# Side-chain swaps in a minibinder against a LuxR-type HTH protein

The target was an HTH luxR-type domain-containing protein from the Chryseobacterium group.

Target sequence: MQIDNLNQEVVRLKRLLNKDVFSEETLKDLVDSIQLNDTVFLEKFEVFFPGFFDKVQKISENPLTGSDLKMCAMLKLGFTAKQIAIYTNSSIKSVEGKIYRLRKKLNINTDEDSKAWFIVL

Starting binder: MSEEEEERFRRNVIVQIQASQILEEKFPENKDDPEKREILKELEKRVSKANEDDDIPEVQELIEELEEVP

This is the structural model for those sequences.
Amino acid sequence: MQIDNLNQEVVRLKRLLNKDVFSEETLKDLVDSIQLNDTVFLEKFEVFFPGFFDKVQKISENPLTGSDLKMCAMLKLGFTAKQIAIYTNSSIKSVEGKIYRLRKKLNINTDEDSKAWFIVL
Amino acid sequence: MSEEEEERFRRNVIVQIQASQILEEKFPENKDDPEKREILKELEKRVSKANEDDDIPEVQELIEELEEVP
């Protein structure tokens, strides 16, 4: 039955994710922290991706702000500009501007996708 | 966002985290193998595409392929 097959596939995906202590609760807690406090979000994100912020900061010649690091983290998670705007209560145009300036700070090529860039970092 | 849209979004983020963690494990192990690194990048792109399309069976298969790269 189609519903049973979908449920089995969801269970399989959860097993793959639980290899590294990921759970729906810890992911929800991470995502919820985006709206609470930048420091809390960045600390939780570091648990998921240890060393990510160190790598990103080494690429930029100038120190990245907490807001810059938060944007890097959300782009790493695959958030679109629209989703970032929703979670940060910002306009899509404001988010697009912040992404553009961040990409320039990181020397990301104009035609390179931000998520792909962060993945191979 | 509706509740259904939020649940689909959470599923998509979970898949992205899993794919990213697999790549973060495998990229340093293959730093001297540019062909294998290109295979890893291509598989991740296919995961992302299937994930955006909410193609759950394809995502599952691609994640397994990604994990199986030596």

All structures and binding outcomes below were predicted by a model; none was measured experimentally.

## 1. Gln18Tyr + Phe27Asp

The Gln18Tyr + Phe27Asp mutant was, by the model, about as likely to bind as its parent, the starting binder, which was retained. On binder helix 1, Tyr18 reached target Leu16 and Leu17, where glutamine had made no lasting contact, but Asp27 gave up phenylalanine's contact with target Val120. The hydrophobic gains and losses may have cancelled as the binder shifted.

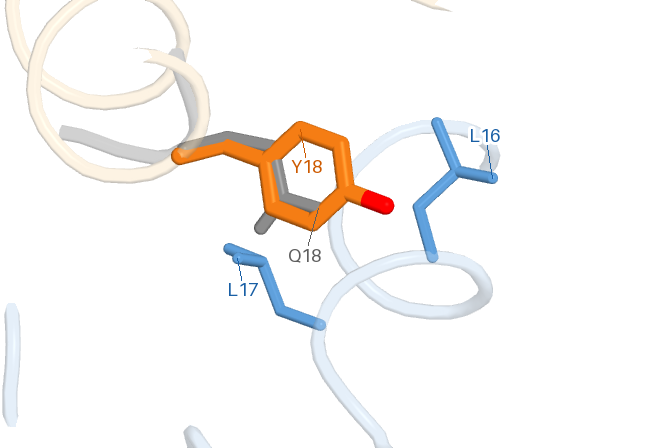
Gln18Tyr beside target Leu16 and Leu17, with the old side chain gray, the new one orange and target residues blue. In every panel, a dashed line is a polar contact in that particular model; the text follows the consensus of the predictions, so the two can differ.

## 2. Glu24Ala + Glu64Gly

Glu24Ala + Glu64Gly left the predicted likelihood of binding essentially unchanged, and the parent stayed. Ala24 lost glutamate's salt bridge to target Lys76 and its contact with target Phe49, while position 64, on helix 3, had no stable partner in either form. Binder Gln16 met target Leu77 in the altered pose, possibly compensating.

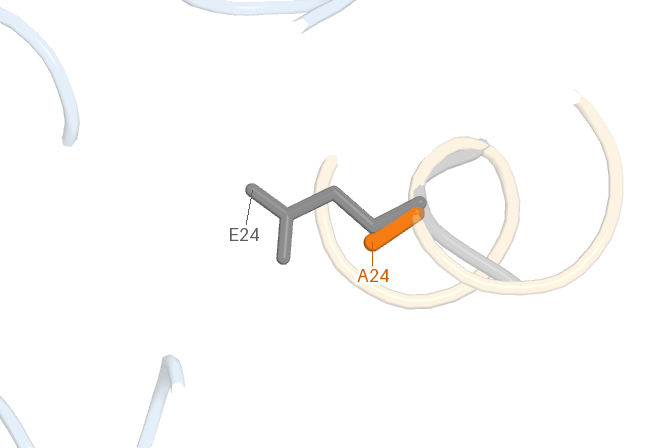
Glu24Ala, with the old binder overlaid on the new pose and no target residue near enough to draw.

## 3. Gln21Asn + Leu23Val

With Gln21Asn + Leu23Val, the model found binding neither more nor less likely, so neither swap was kept. Both shortened helix 1 side chains: Asn21 held target Phe22 but lost target Phe49, and Val23 no longer reached target Ile119. New salt bridges, from binder Arg10 to target Glu24 and binder Glu52 to target Lys115, may have offset these losses.

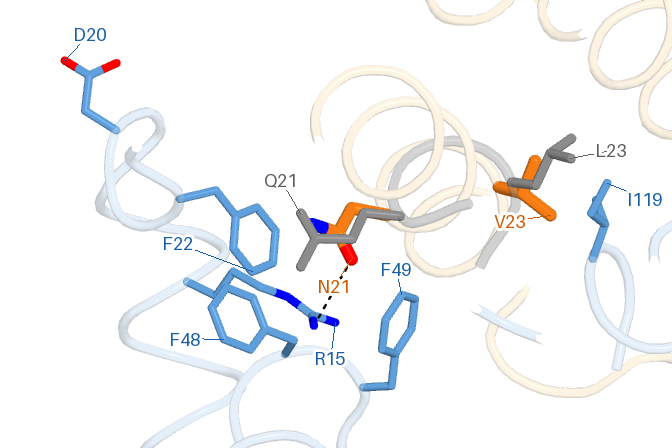
Gln21Asn + Leu23Val among target residues including Phe22, Phe49 and Ile119.

## 4. Glu7Lys

Glu7Lys made no appreciable difference to the modelled chance of binding and was set aside. Neither side chain engaged the target consistently from this helix 1 position, which probably explains why reversing the charge was tolerated.

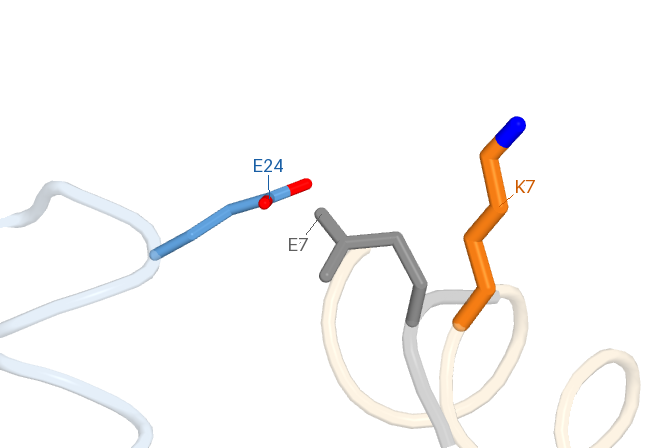
Glu7Lys shown with target Glu24.

## 5. Gln18Leu + Leu23Phe

The model rated Gln18Leu + Leu23Phe about as likely to bind as the parent, which remained in place. Leu18 found a new partner in target Leu13, and position 23 moved from target Ile119 to Val120. However, binder Gln21 and Glu24 left target Phe49, and binder Phe27 left target Val120. The added hydrophobic bulk seemed mainly to redistribute the packing.

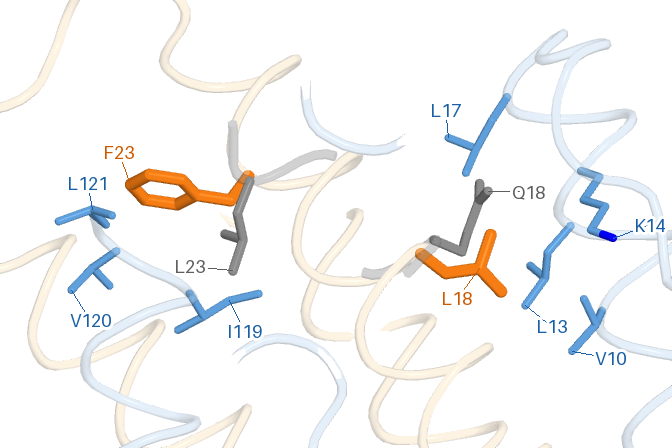
Gln18Leu + Leu23Phe with target residues including Leu13, Ile119 and Val120.

## 6. Arg10Leu

After Arg10Leu, binding was predicted to be just about as likely, and the swap was dropped. On helix 1, leucine rested against target Lys28, which arginine had only grazed. The accompanying shift broke the salt bridge between binder Glu24 and target Lys76, perhaps erasing any gain.

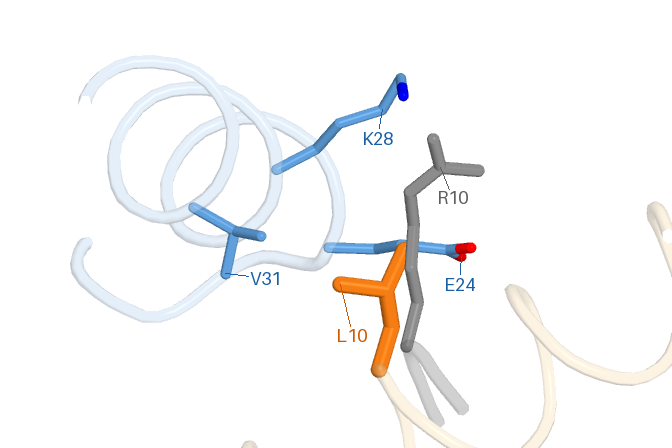
Arg10Leu near target Glu24, Lys28 and Val31.

## 7. Gln21Tyr + Lys41Phe

The Gln21Tyr + Lys41Phe mutant was more likely to bind, by the model, and became the parent. Tyr21 kept glutamine's contacts with target Phe22 and Phe49, added target Leu17 and hydrogen-bonded to the backbone of target Phe48. On helix 2, Phe41 lay against target Ala116, whereas lysine had merely brushed target Val120. Aromatic rings plausibly suited both nonpolar patches, but neither swap was tested alone.

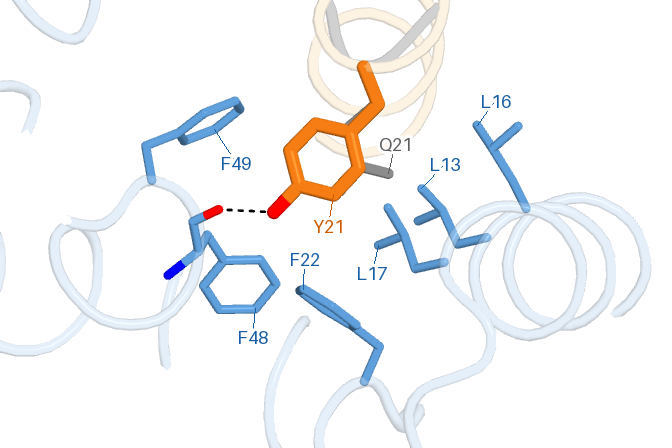
Gln21Tyr with target Leu17, Phe22, Phe48 and Phe49, the old binder overlaid on the new pose.

## 8. Ile63Val

Ile63Val lowered the predicted likelihood of binding and was discarded. Neither residue made lasting target contact from helix 3, yet the binder moved, separating its Phe9, Gln16 and Ser20 from target Val31, Leu77 and Phe49, respectively, while forming other contacts. Direct interactions at position 63 did not explain the decline.

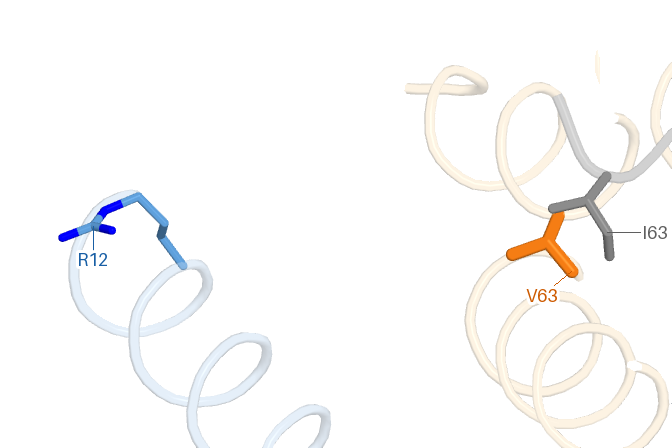
Ile63Val shown with target Arg12.

## 9. Glu52Ser

Glu52Ser made binding less likely in the model, so the parent was kept. Glu52, on helix 2, had leaned against target Gln83. Serine may have been too short to do the same, but the mutant could not be placed reliably on the target, leaving its contacts unknown.

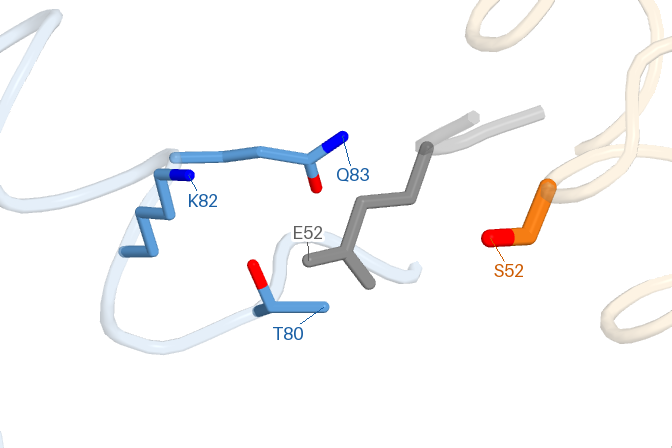
Glu52Ser with target Thr80, Lys82 and Gln83.

## 10. Asn51Arg + Gln60Glu

Asn51Arg + Gln60Glu gave a mutant that the model judged less likely to bind, and it was not pursued. In the parent, Asn51 on helix 2 had no stable target partner, and Gln60 on helix 3 only skimmed target Asn5, Gln8 and Glu9. The mutant's placement was too uncertain to assign a cause to either swap.

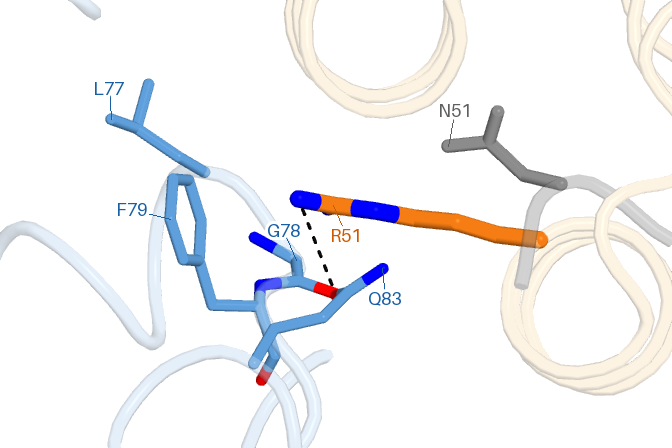
Asn51Arg with target Leu77, Gly78, Phe79 and Gln83.

## 11. Glu42Asp + Glu44Asp

With Glu42Asp + Glu44Asp, binding became far more likely by the model, and both helix 2 swaps entered the parent. Asp44 preserved the salt bridge to target Lys115 and also nestled against that residue; position 42 had no consistent partner before or after. Elsewhere, binder Ile14 reached target Leu6, and binder Glu24 reached target Ile119. The shorter acid may have allowed a closer fit, although the swaps' contributions could not be separated.

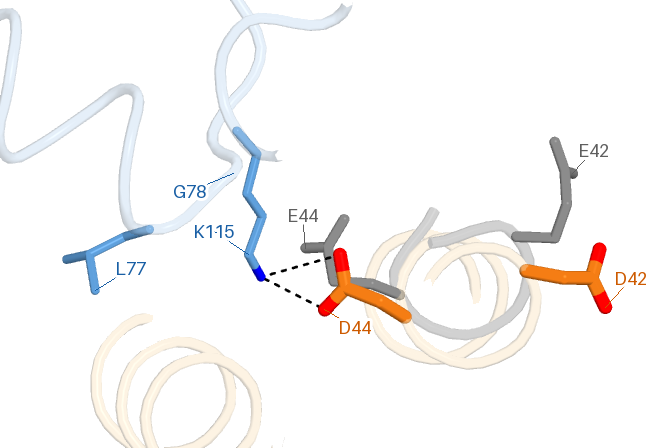
Glu42Asp + Glu44Asp with target Leu77, Gly78 and Lys115.

## 12. Val13Met + Phe41Met

Val13Met + Phe41Met roughly matched the parent's modelled likelihood of binding and was not adopted. On helix 1, Met13 added target Tyr87 to valine's contacts with target Val31 and Phe79. Met41 retained target Ala116 and Ile119 but lost Val120, so a gain at one site may have balanced a loss at the other.

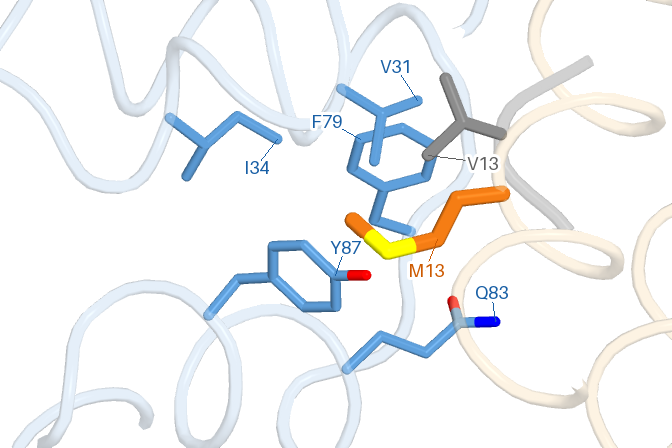
Val13Met among target residues including Val31, Phe79 and Tyr87.

## 13. Gln16Ile

Gln16Ile raised the predicted likelihood of binding and was carried forward. On helix 1, glutamine had touched target Leu77 and Phe79 and hydrogen-bonded to target Lys115; isoleucine instead sat against target Gly78. Glycine leaves its backbone accessible, which may have suited a nonpolar side chain. The binder also shifted, moving its Phe9 from target Val31 and Ile34 to Gln83 and Ile86, and bringing its Val13 to target Tyr87.

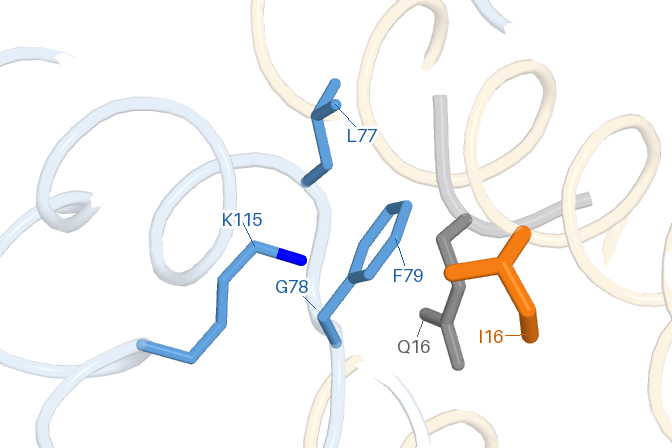
Gln16Ile beside target Leu77, Gly78, Phe79 and Lys115.

## 14. Glu24Ser

The Glu24Ser mutant was more likely to bind, according to the model, and replaced the parent. Serine stayed against target Phe49 and exchanged the salt bridge with target Lys76 for a hydrogen bond. Binder Asp44 also ceased to sit near the like-charged target Asp113. A more compact polar contact and reduced repulsion may both have helped.

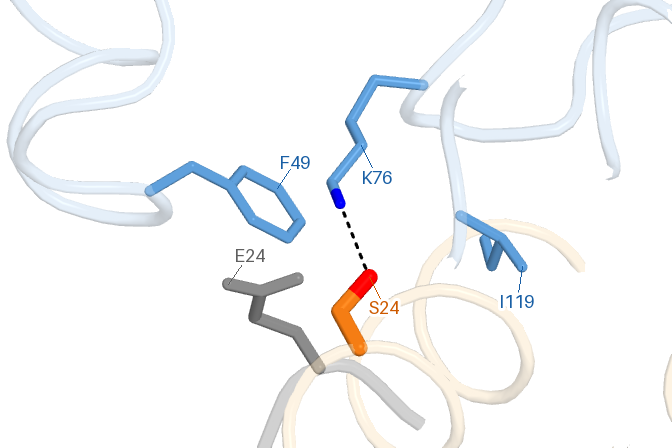
Glu24Ser with target Phe49, Lys76 and Ile119.

## 15. Arg10Leu + Glu67Lys

For Arg10Leu + Glu67Lys, the computed chance of binding held level, and the parent stood. Arg10 had formed a salt bridge with target Asp32 while lying against the positively charged target Lys28. Leucine removed both attraction and repulsion and touched target Lys28 and Val31, apparently an even trade. Position 67, on helix 3, remained unengaged.

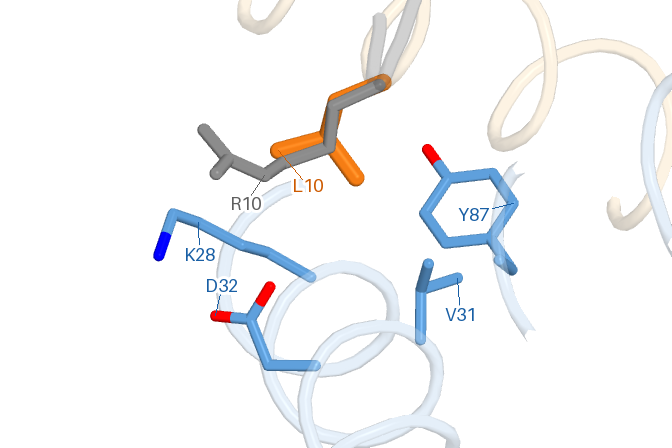
Arg10Leu with target Lys28, Val31, Asp32 and Tyr87.

## 16. Ile16Ala + Gln60Glu

Ile16Ala + Gln60Glu left the binder less likely to bind in the model, and both swaps were rejected. Alanine scarcely reached target Leu77 and Gly78, giving up isoleucine's firmer contact with the glycine, and binder Asp44 again approached target Asp113. Lost packing was a plausible cause, but Glu60, despite lacking a stable target contact, could not be excluded.

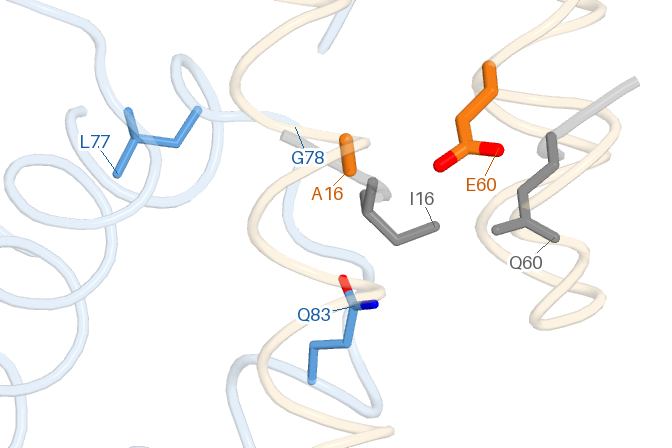
Ile16Ala + Gln60Glu with target Leu77, Gly78 and Gln83.

## 17. Ser24Val

Ser24Val made binding far less likely by the model, so the parent kept serine. Valine still touched target Phe49 but could not hydrogen-bond to target Lys76, and binder Val13 lost target Tyr87. Alanine had also lacked that bond without evident cost, albeit in an earlier double mutant, so valine's branched, nonpolar bulk near the lysine may have mattered as well.

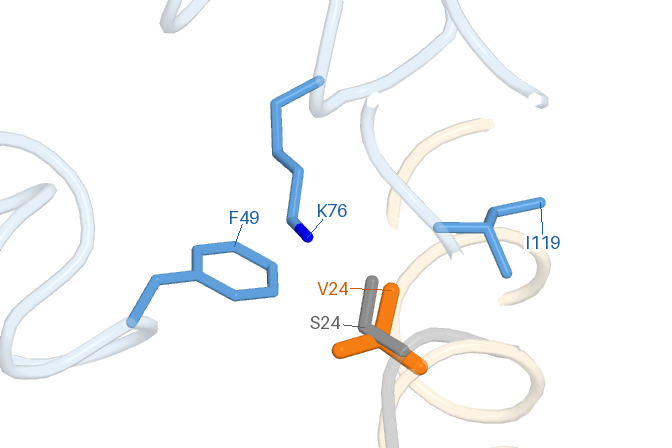
Ser24Val with target Phe49, Lys76 and Ile119.

## The final design and what the predictions favored

The best design was mutant 14, which carried Gln16Ile + Gln21Tyr + Glu24Ser + Lys41Phe + Glu42Asp + Glu44Asp. By the model, it was far more likely to bind than the starting binder, and its interface was predicted with confidence.

Final binder: MSEEEEERFRRNVIVIIQASYILSEKFPENKDDPEKREILFDLDKRVSKANEDDDIPEVQELIEELEEVP

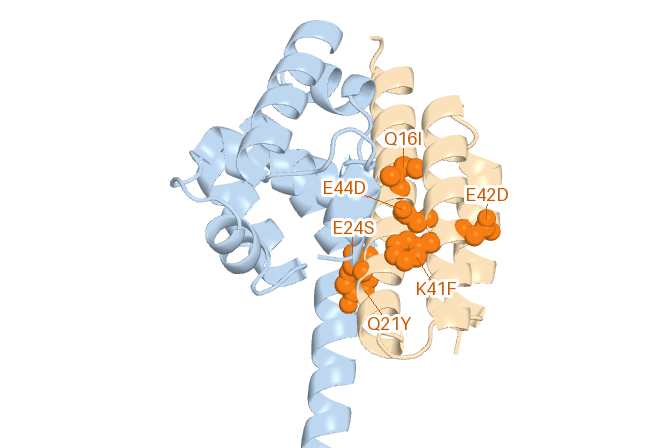
The final complex, with the target pale blue, the binder pale orange and side chains that differ from the start as orange spheres.

The predictions favored a largely hydrophobic face on binder helix 1. Its Phe9, Val13, Ile14 and Ile17 covered a target surface that included Leu27, Val31, Leu77, Phe79, Ile86 and Tyr87, while its Leu23 and Phe27 covered target Ile119 and Val120. Single swaps supported isoleucine at position 16, against target Gly78, and a small hydrogen-bonding serine at position 24, beside target Lys76.

Paired swaps supported aromatic residues at 21 and 41, which ended against target Phe22 and Phe49 and against target Val120, respectively. They also supported aspartates at 42 and 44, although neither was a steady contact in the final complex. Further along helix 2, Asn51 hydrogen-bonded to target Gln83 and the Gly78 backbone, and Glu52 touched target Thr80.

The predictions disfavored valine at 24, serine at 52 and valine at 63, as well as alanine at 16 or arginine at 51 when combined with Glu60. Added hydrophobic contacts at 10, 13 or 18 brought no predicted benefit in mutants that gave up other interactions.